Client: The target is a plant-specific domain TIGR01615 family protein from Paniceae.

Target sequence: MEDDKAIKKAAERIARLLDQGMAGDSFRVRLASDVARAAADMALLRSRSSRSEFQRAVVCRLREQGHDAAVCMTSWRGKQDVSAGRYEYIDVVSMVTGKQATTPGERYIVDLGFTAEFAVARPTAAYASVLEALPGVLVARPKVVQQVVKVAGKAARRSLKGQGLTVPPWRKKRFVAAKWFAPYRRTMGDTAGHHAPVVASGDATMCRTVGFVHACS

Starting minibinder: MDEDEEEEEEIIKSLLDIVAEGAGVDKETLLELLREFVDLDDEEFAEEIKSWRSKDPNDKEDYLARDLLAHFRNNGDGDAVPILKRILKK

Structure prediction before any mutation:
């Protein structure tokens, strides 16, 4: 009962965070439209291919439209209280063109299956409201994503605990955050195995996994 | 020699132990549930989740088996699923 109220407030806070992140950002609005169109154009591939292949196809489409888009690959090693894992999402760096050649572009996180990362097998009605507040296709600045991930992840753990269920390793705070905020490598288009320098706020380690980012085309 | 697969297999075995211990569930029951679902394709698994056959909303082993399999199927494009299948067979 008390957990249900807190979880419903989390849904309201997620909606506010997303609305505030959209305010006055015309580039984000255009990017979201372009992402939605690219995902729709590739819809048949979604059902016939891996998530990784679908993401790369969408990135290729976004690049054809002039976006500095890439698949970002995170990985981290297991620690005492955090299981090893990996994740892939898309980012787009807005292009600042003009006579001031050194102005940094704004970075946007794009996730084509964002809500699914918070899905549980048996959501309560209260937690279902959190899932409904999350976008299936996320386009947002990293700080907004960080706040949404924190609120949604906490709501998931609260919902599981309220049902007397254990919070498994992949739903713990640091594991969930690592998906989008561990150090990452950006793909450089169609080059398999190519890595951009790692962009990090701290040390992350590659989880021992098979498979590399596939080139589009 | 598949050294990467052997390491990943040991990581997954360790994860299964950690999960069962941390949840306070019977490991053999968890493994039996995993064996029941591991061979389902994506469509069958999604339908199994929707139709959930457990009658006990507090069935920790059933919840955990389903959530663990969903995690493995989504993580790394499901690369861990073949390894899990091998672990679950004798």

Consultant: Every structure and outcome here is a computer prediction, with no experiment to confirm it.

Client: The binder's Leu68, in helix 4, rests against target Trp170. Is binding preserved with isoleucine in its place?

Consultant: No, predicted binding is greatly reduced, and the mutant has no reliable placement on the target. Isoleucine branches next to the backbone, which may suit this helical site beside the tryptophan poorly. The starting design remains the template, the best so far and the base for each edit.

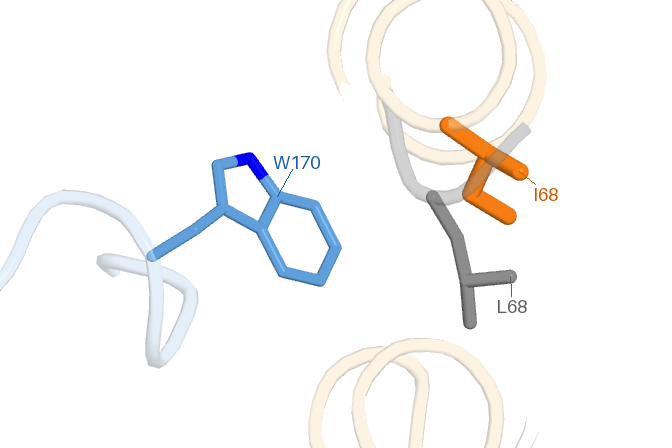
Isoleucine in place of Leu68 near target Trp170, with the old side chain gray, the new one orange and the target blue. These views use one predicted model apiece and draw its polar contacts as dashes; the text goes by what most predictions agree on, which may be fewer bonds.

Client: Binder Asp56 grazes target Arg122, while Asp67 lies against target Trp170, hydrogen-bonds to it and forms a salt bridge with Arg171. Does glutamate in place of Asp56, with glycine in place of Asp67, improve affinity?

Consultant: No, predicted affinity drops sharply, and no clear complex emerges. Glycine removes the carboxylate and can loosen a helix, so I suspect that edit, though the two aren't separated. Neither is kept.

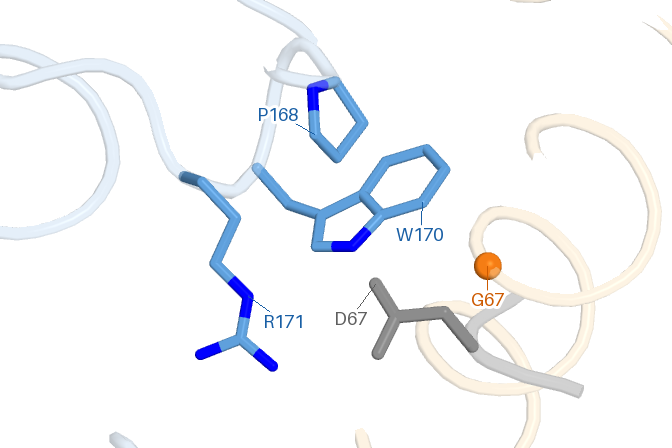
Glycine in place of Asp67, with target Pro168, Trp170 and Arg171.

Client: In the binder's helix 1, Ile11 has no consistent contact and Val19 sits against target Pro169 and Trp170. True or false: leucine in place of Ile11, with aspartate in place of Val19, strengthens binding.

Consultant: False; predicted binding is far weaker, and the binding mode becomes uncertain. A charge against those rings may be costly, although the leucine could also contribute. The template stays.

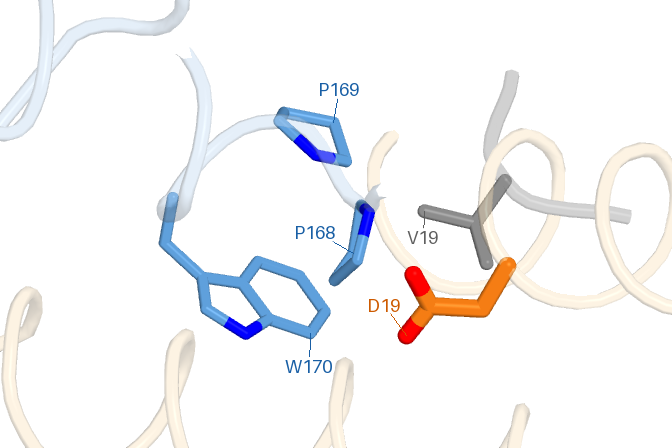
Aspartate in place of Val19, overlaid on the earlier pose, with target Pro168, Pro169 and Trp170.

Client: Binder Tyr63 leans on target Leu160 and Leu165, and Asp79 brushes target Arg86. How does isoleucine in place of Tyr63, with leucine in place of Asp79, alter recognition?

Consultant: Predicted recognition worsens greatly, with no dependable docking. Isoleucine may not span the two leucines as a broad ring does, but the lost charge at 79 could matter too. Both edits are dropped.

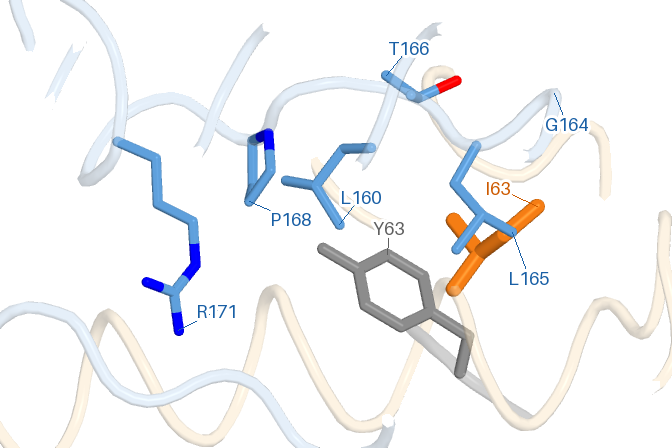
Isoleucine in place of Tyr63, overlaid on the earlier pose, with target residues including Leu160 and Leu165.

Client: Ala70, in the binder's helix 4, makes no lasting contact. Is leucine in its place an improvement on the template?

Consultant: Yes, a large predicted improvement, and this becomes the template. Leu70 reaches target Ala119 and Val120, probably covering a nonpolar patch that alanine is too short for. The binder also shifts: its Asp67 now meets target Ala121 and hydrogen-bonds to that backbone, its Ile11 reaches target Arg86, and its Ala23 leaves target Thr166.

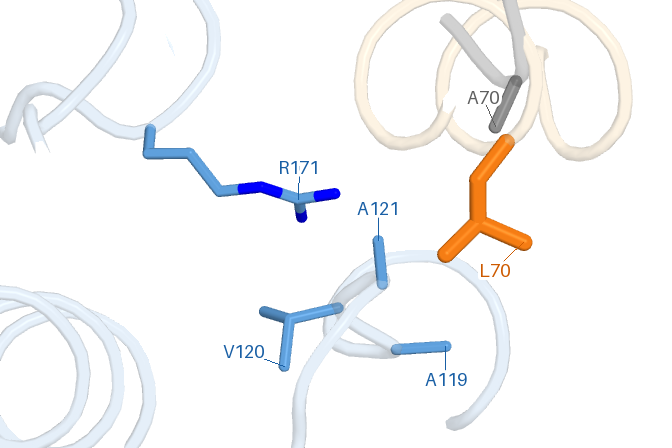
Leucine in place of Ala70, with target Ala119, Val120, Ala121 and Arg171.

Client: Binder Asp67 now bonds with target Ala121, Trp170 and Arg171. Is binding preserved with leucine in its place?

Consultant: No, predicted binding falls steeply, and the mutant finds no convincing position. Leucine has similar bulk but can form neither side-chain hydrogen bonds nor a salt bridge, suggesting that this site needs the carboxylate. Asp67 stays.

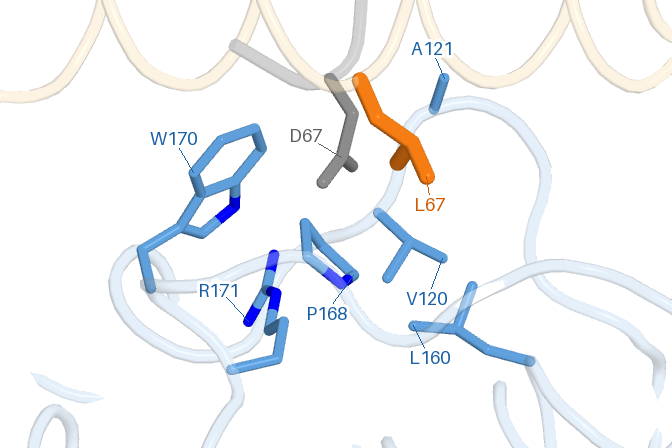
Leucine in place of Asp67, with target residues including Ala121, Trp170 and Arg171.

Client: The binder's loop residue Asn75 skims target Arg51, Arg86 and Glu117. Does serine in its place improve affinity?

Consultant: No, predicted affinity is steady. Serine still skims target Arg51 and Glu117, so this peripheral position seems to contribute little with either side chain. The template is unchanged.

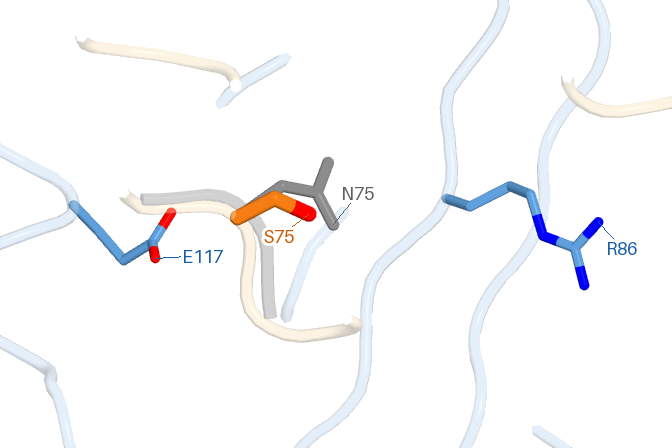
Serine in place of Asn75, with target Arg86 and Glu117.

Client: Back to binder Leu68, against target Trp170. True or false: phenylalanine in its place strengthens binding.

Consultant: False; predicted binding is essentially unchanged, so leucine stays. The ring keeps the tryptophan contact, apparently serving about as well. Binder Asp67 no longer presses on target Trp170, and binder Asn74 loses a backbone hydrogen bond to target Arg51.

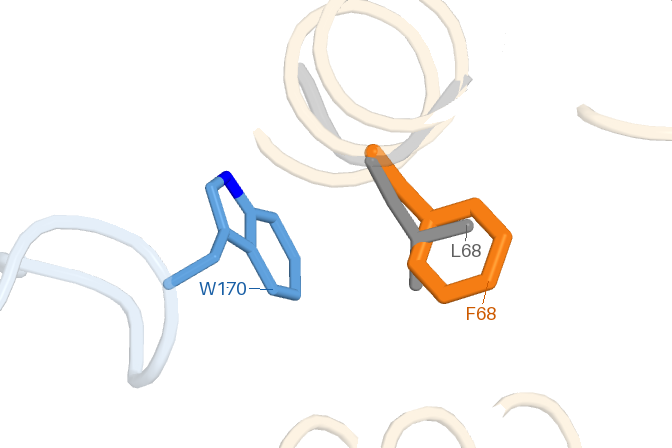
Phenylalanine in place of Leu68, with target Trp170.

Client: How does methionine in place of Leu68, at that same tryptophan, alter recognition?

Consultant: Predicted recognition is unchanged, and the edit isn't kept. Methionine also lies against target Trp170, while binder Asp67 again loses its close fit there. The site seems to accept nonpolar side chains that don't branch next to the backbone, though the isoleucine result comes from an earlier template.

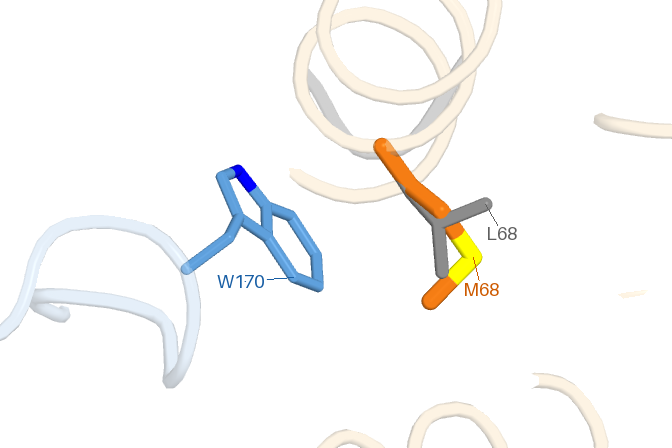
Methionine in place of Leu68, with target Trp170.

Client: Binder Pro57, in a loop, just reaches target Arg122, and Asn75 skims target Arg51, Arg86 and Glu117. Is serine in place of both an improvement on the template?

Consultant: Yes, a predicted improvement, and both edits carry forward. Ser57 makes a backbone hydrogen bond to target Arg122, while Ser75 stays peripheral. Binder Trp52 gains a backbone hydrogen bond to Arg122 too, and binder Arg53 bonds to the backbone of target Val120 and Ala121, though binder Ile11 leaves target Arg86. Since Ser75 alone is neutral, replacing proline is the likelier cause, perhaps by letting the loop settle.

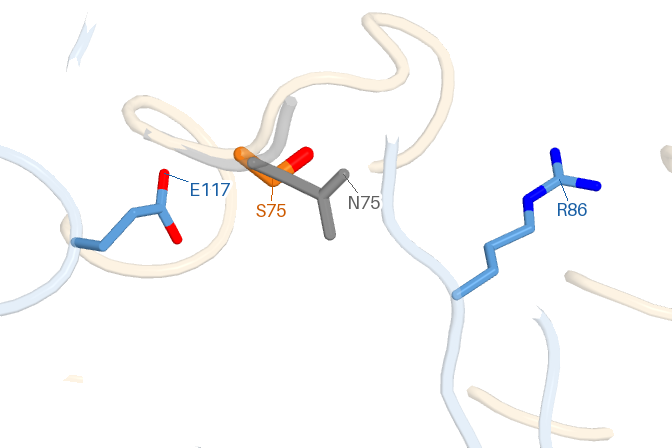
Serine in place of Asn75, with target Arg86 and Glu117.

Client: Ile49, in the binder's helix 3, only grazes target Ala121. Is binding preserved with threonine in its place?

Consultant: No, predicted binding is much reduced, so Ile49 stays. Threonine has no consistent contact, binder Trp52 loses its hold on target Arg122, and binder Val19 leaves target Pro169. Binder Ile11 and Ile18 pick up target Gly85 and Pro169, respectively. The lost graze hardly explains the drop; isoleucine may support the binder's own packing.

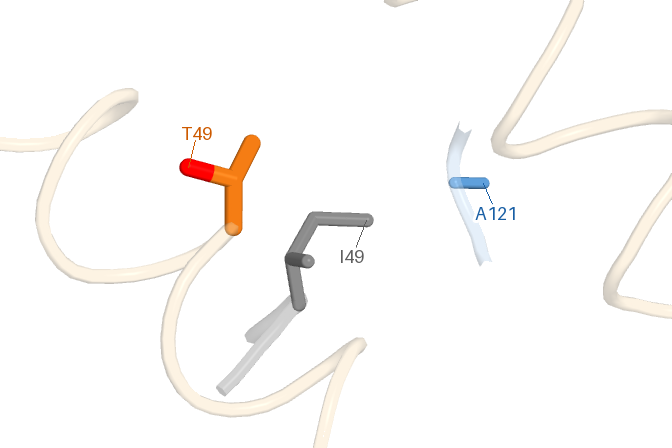
Threonine in place of Ile49, with target Ala121.

Client: Binder Arg66 brushes target Ala121, and Leu68 rests on target Trp170. Does tyrosine in place of both improve affinity?

Consultant: No, predicted affinity holds steady, and neither is kept. Each tyrosine makes much the same contact as its predecessor, consistent with room for a ring at 68. Binder Asp4, Glu7 and Ile11 gain contacts with target Arg86, Ser75 and Gly85, respectively, without evident net benefit.

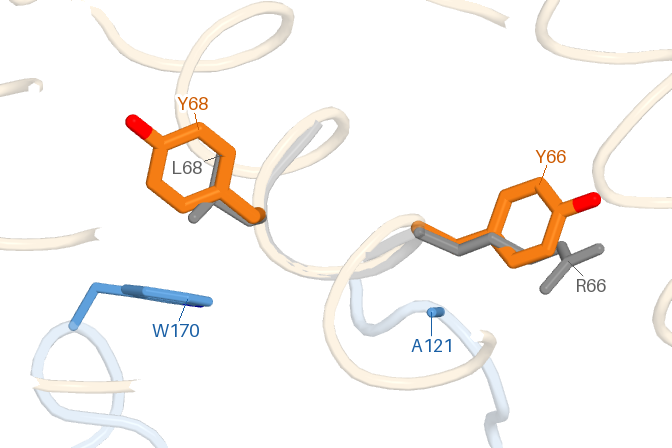
Tyrosines in place of Arg66 and Leu68, with target Ala121 and Trp170.

Client: Binder Leu15 lies against target Pro169 and Trp170. Binder Asn74 touches target Ala116, hydrogen-bonds to its backbone, and uses its own backbone to bond with target Arg51. True or false: glutamine in place of Leu15, with aspartate in place of Asn74, strengthens binding.

Consultant: False; predicted binding gets weaker, and the template stands. Gln15 trades the rings for a hydrogen bond to target Ser83. Asp74 keeps the Arg51 bond but loses Ala116, perhaps because it lacks the amide's hydrogen-bond donor. Binder Asp67 also loses target Trp170 and binder His71 loses target Phe175, although binder Ile18 gains target Pro169. Either edit could be responsible.

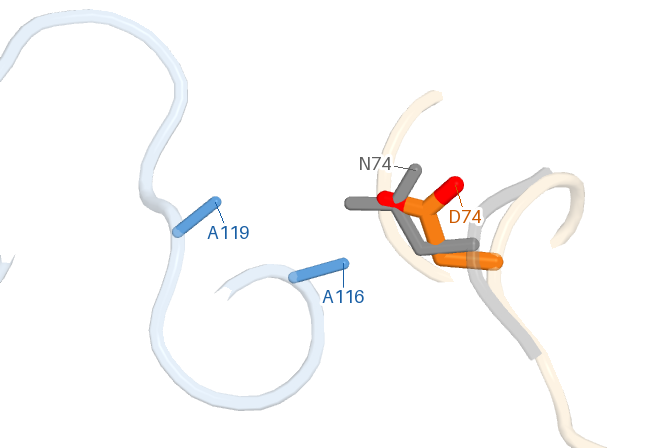
Aspartate in place of Asn74, with target Ala116 and Ala119.

Client: Binder Asp67 bonds with target Ala121, Trp170 and Arg171, and His71 sits against target Trp170 and Phe175. How does phenylalanine in place of Asp67, with tyrosine in place of His71, alter recognition?

Consultant: Predicted recognition worsens severely, with no trustworthy arrangement, so both are discarded. This fits the other mutants lacking the carboxylate at 67, and says little about tyrosine at 71 alone.

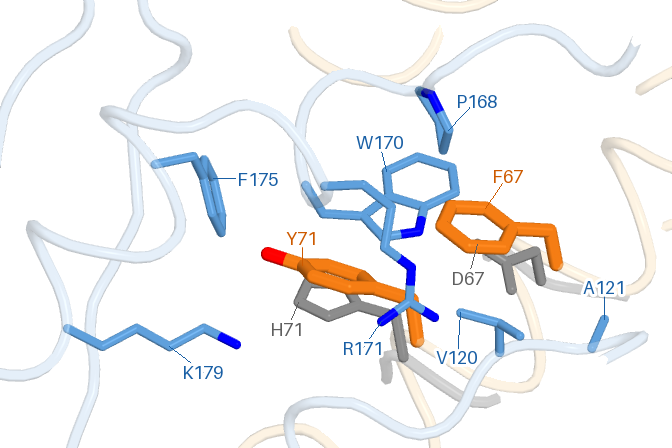
Phenylalanine in place of Asp67 and tyrosine in place of His71, overlaid on the earlier pose, with target residues including Trp170, Arg171 and Phe175.

Client: Binder Arg53 hydrogen-bonds to the backbone of target Val120 and Ala121 and lies against Pro123, while binder Asn58 grazes target Arg122. Is phenylalanine in place of Arg53, with leucine in place of Asn58, an improvement on the template?

Consultant: No, a large predicted step backward, and neither is kept. Phe53 makes no stable contact, and Leu58 still only grazes Arg122. The binder also loses Glu8's salt bridge to target Arg86, Leu15's contact with target Pro169 and Trp52's backbone bond to target Arg122. Losing arginine's hydrogen-bond donors is a plausible cause, though that edit isn't isolated.

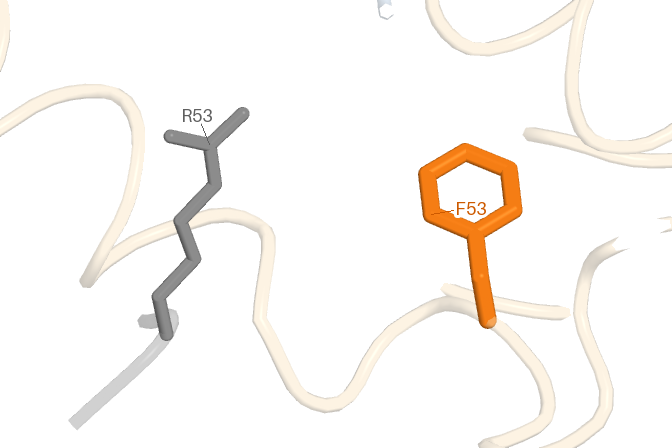
Phenylalanine in place of Arg53, with the old binder overlaid on the new pose and no target residue near enough to draw.

Client: Binder Val19 sits against target Pro169 and Trp170. Is binding preserved with glycine in its place?

Consultant: Preserved and improved in the prediction, so glycine is kept. It only brushes Pro169, but binder Glu7 gains a salt bridge to target Arg86 and binder Ile11 settles against target Gly85 and Arg86. Binder Asp67 presses less on target Trp170 but keeps its hydrogen bond. Removing bulk may let helix 1 seat better, whereas the earlier aspartate keeps bulk and adds charge.

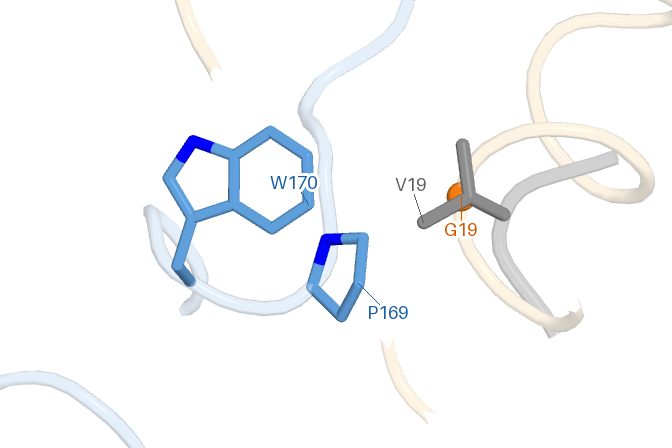
Glycine in place of Val19, with target Pro169 and Trp170.

Client: Which design is best overall?

Consultant: That last mutant, with Gly19, Ser57, Leu70 and Ser75. It is predicted to bind far better than the start, with a confidently modelled interface.

Final sequence: MDEDEEEEEEIIKSLLDIGAEGAGVDKETLLELLREFVDLDDEEFAEEIKSWRSKDSNDKEDYLARDLLLHFRNSGDGDAVPILKRILKK

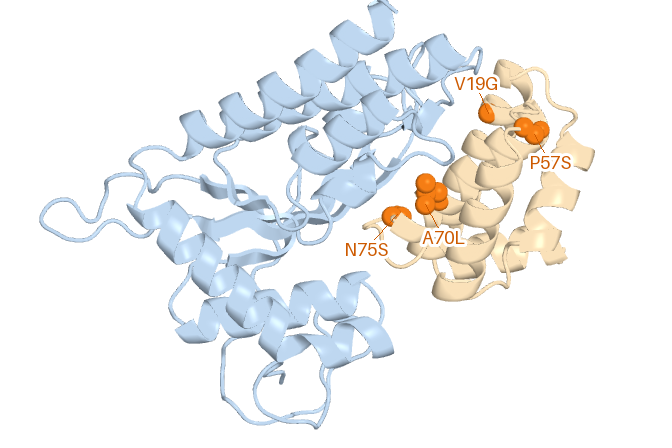
The final complex, target pale blue and binder pale orange, with side chains that differ from the start as orange spheres.

Client: What does this target want from a binder?

Consultant: The predictions favor aspartate at binder position 67, bonding with target Ala121, Trp170 and Arg171, and leucine at 70, covering target Ala119 and Val120. Binder Leu15, Leu64, Leu68 and His71 surround target Trp170, with phenylalanine or methionine also tolerated at 68. Binder Trp52, Arg53, Ser57 and Asn58 hold the target stretch from Val120 to Pro123, largely through hydrogen bonds. Glycine at 19 is favored, seemingly helping binder Glu7 and Ile11 reach target Arg86.

The predictions argue against nonpolar replacements at 67, isoleucine at 68, threonine at 49 and probably proline at 57. More tentatively, since the evidence comes from paired edits, they favor keeping Leu15, Arg53, Asn74 on target Ala116 and Tyr63 on target Leu160 and Leu165, and avoiding a negative charge at 19.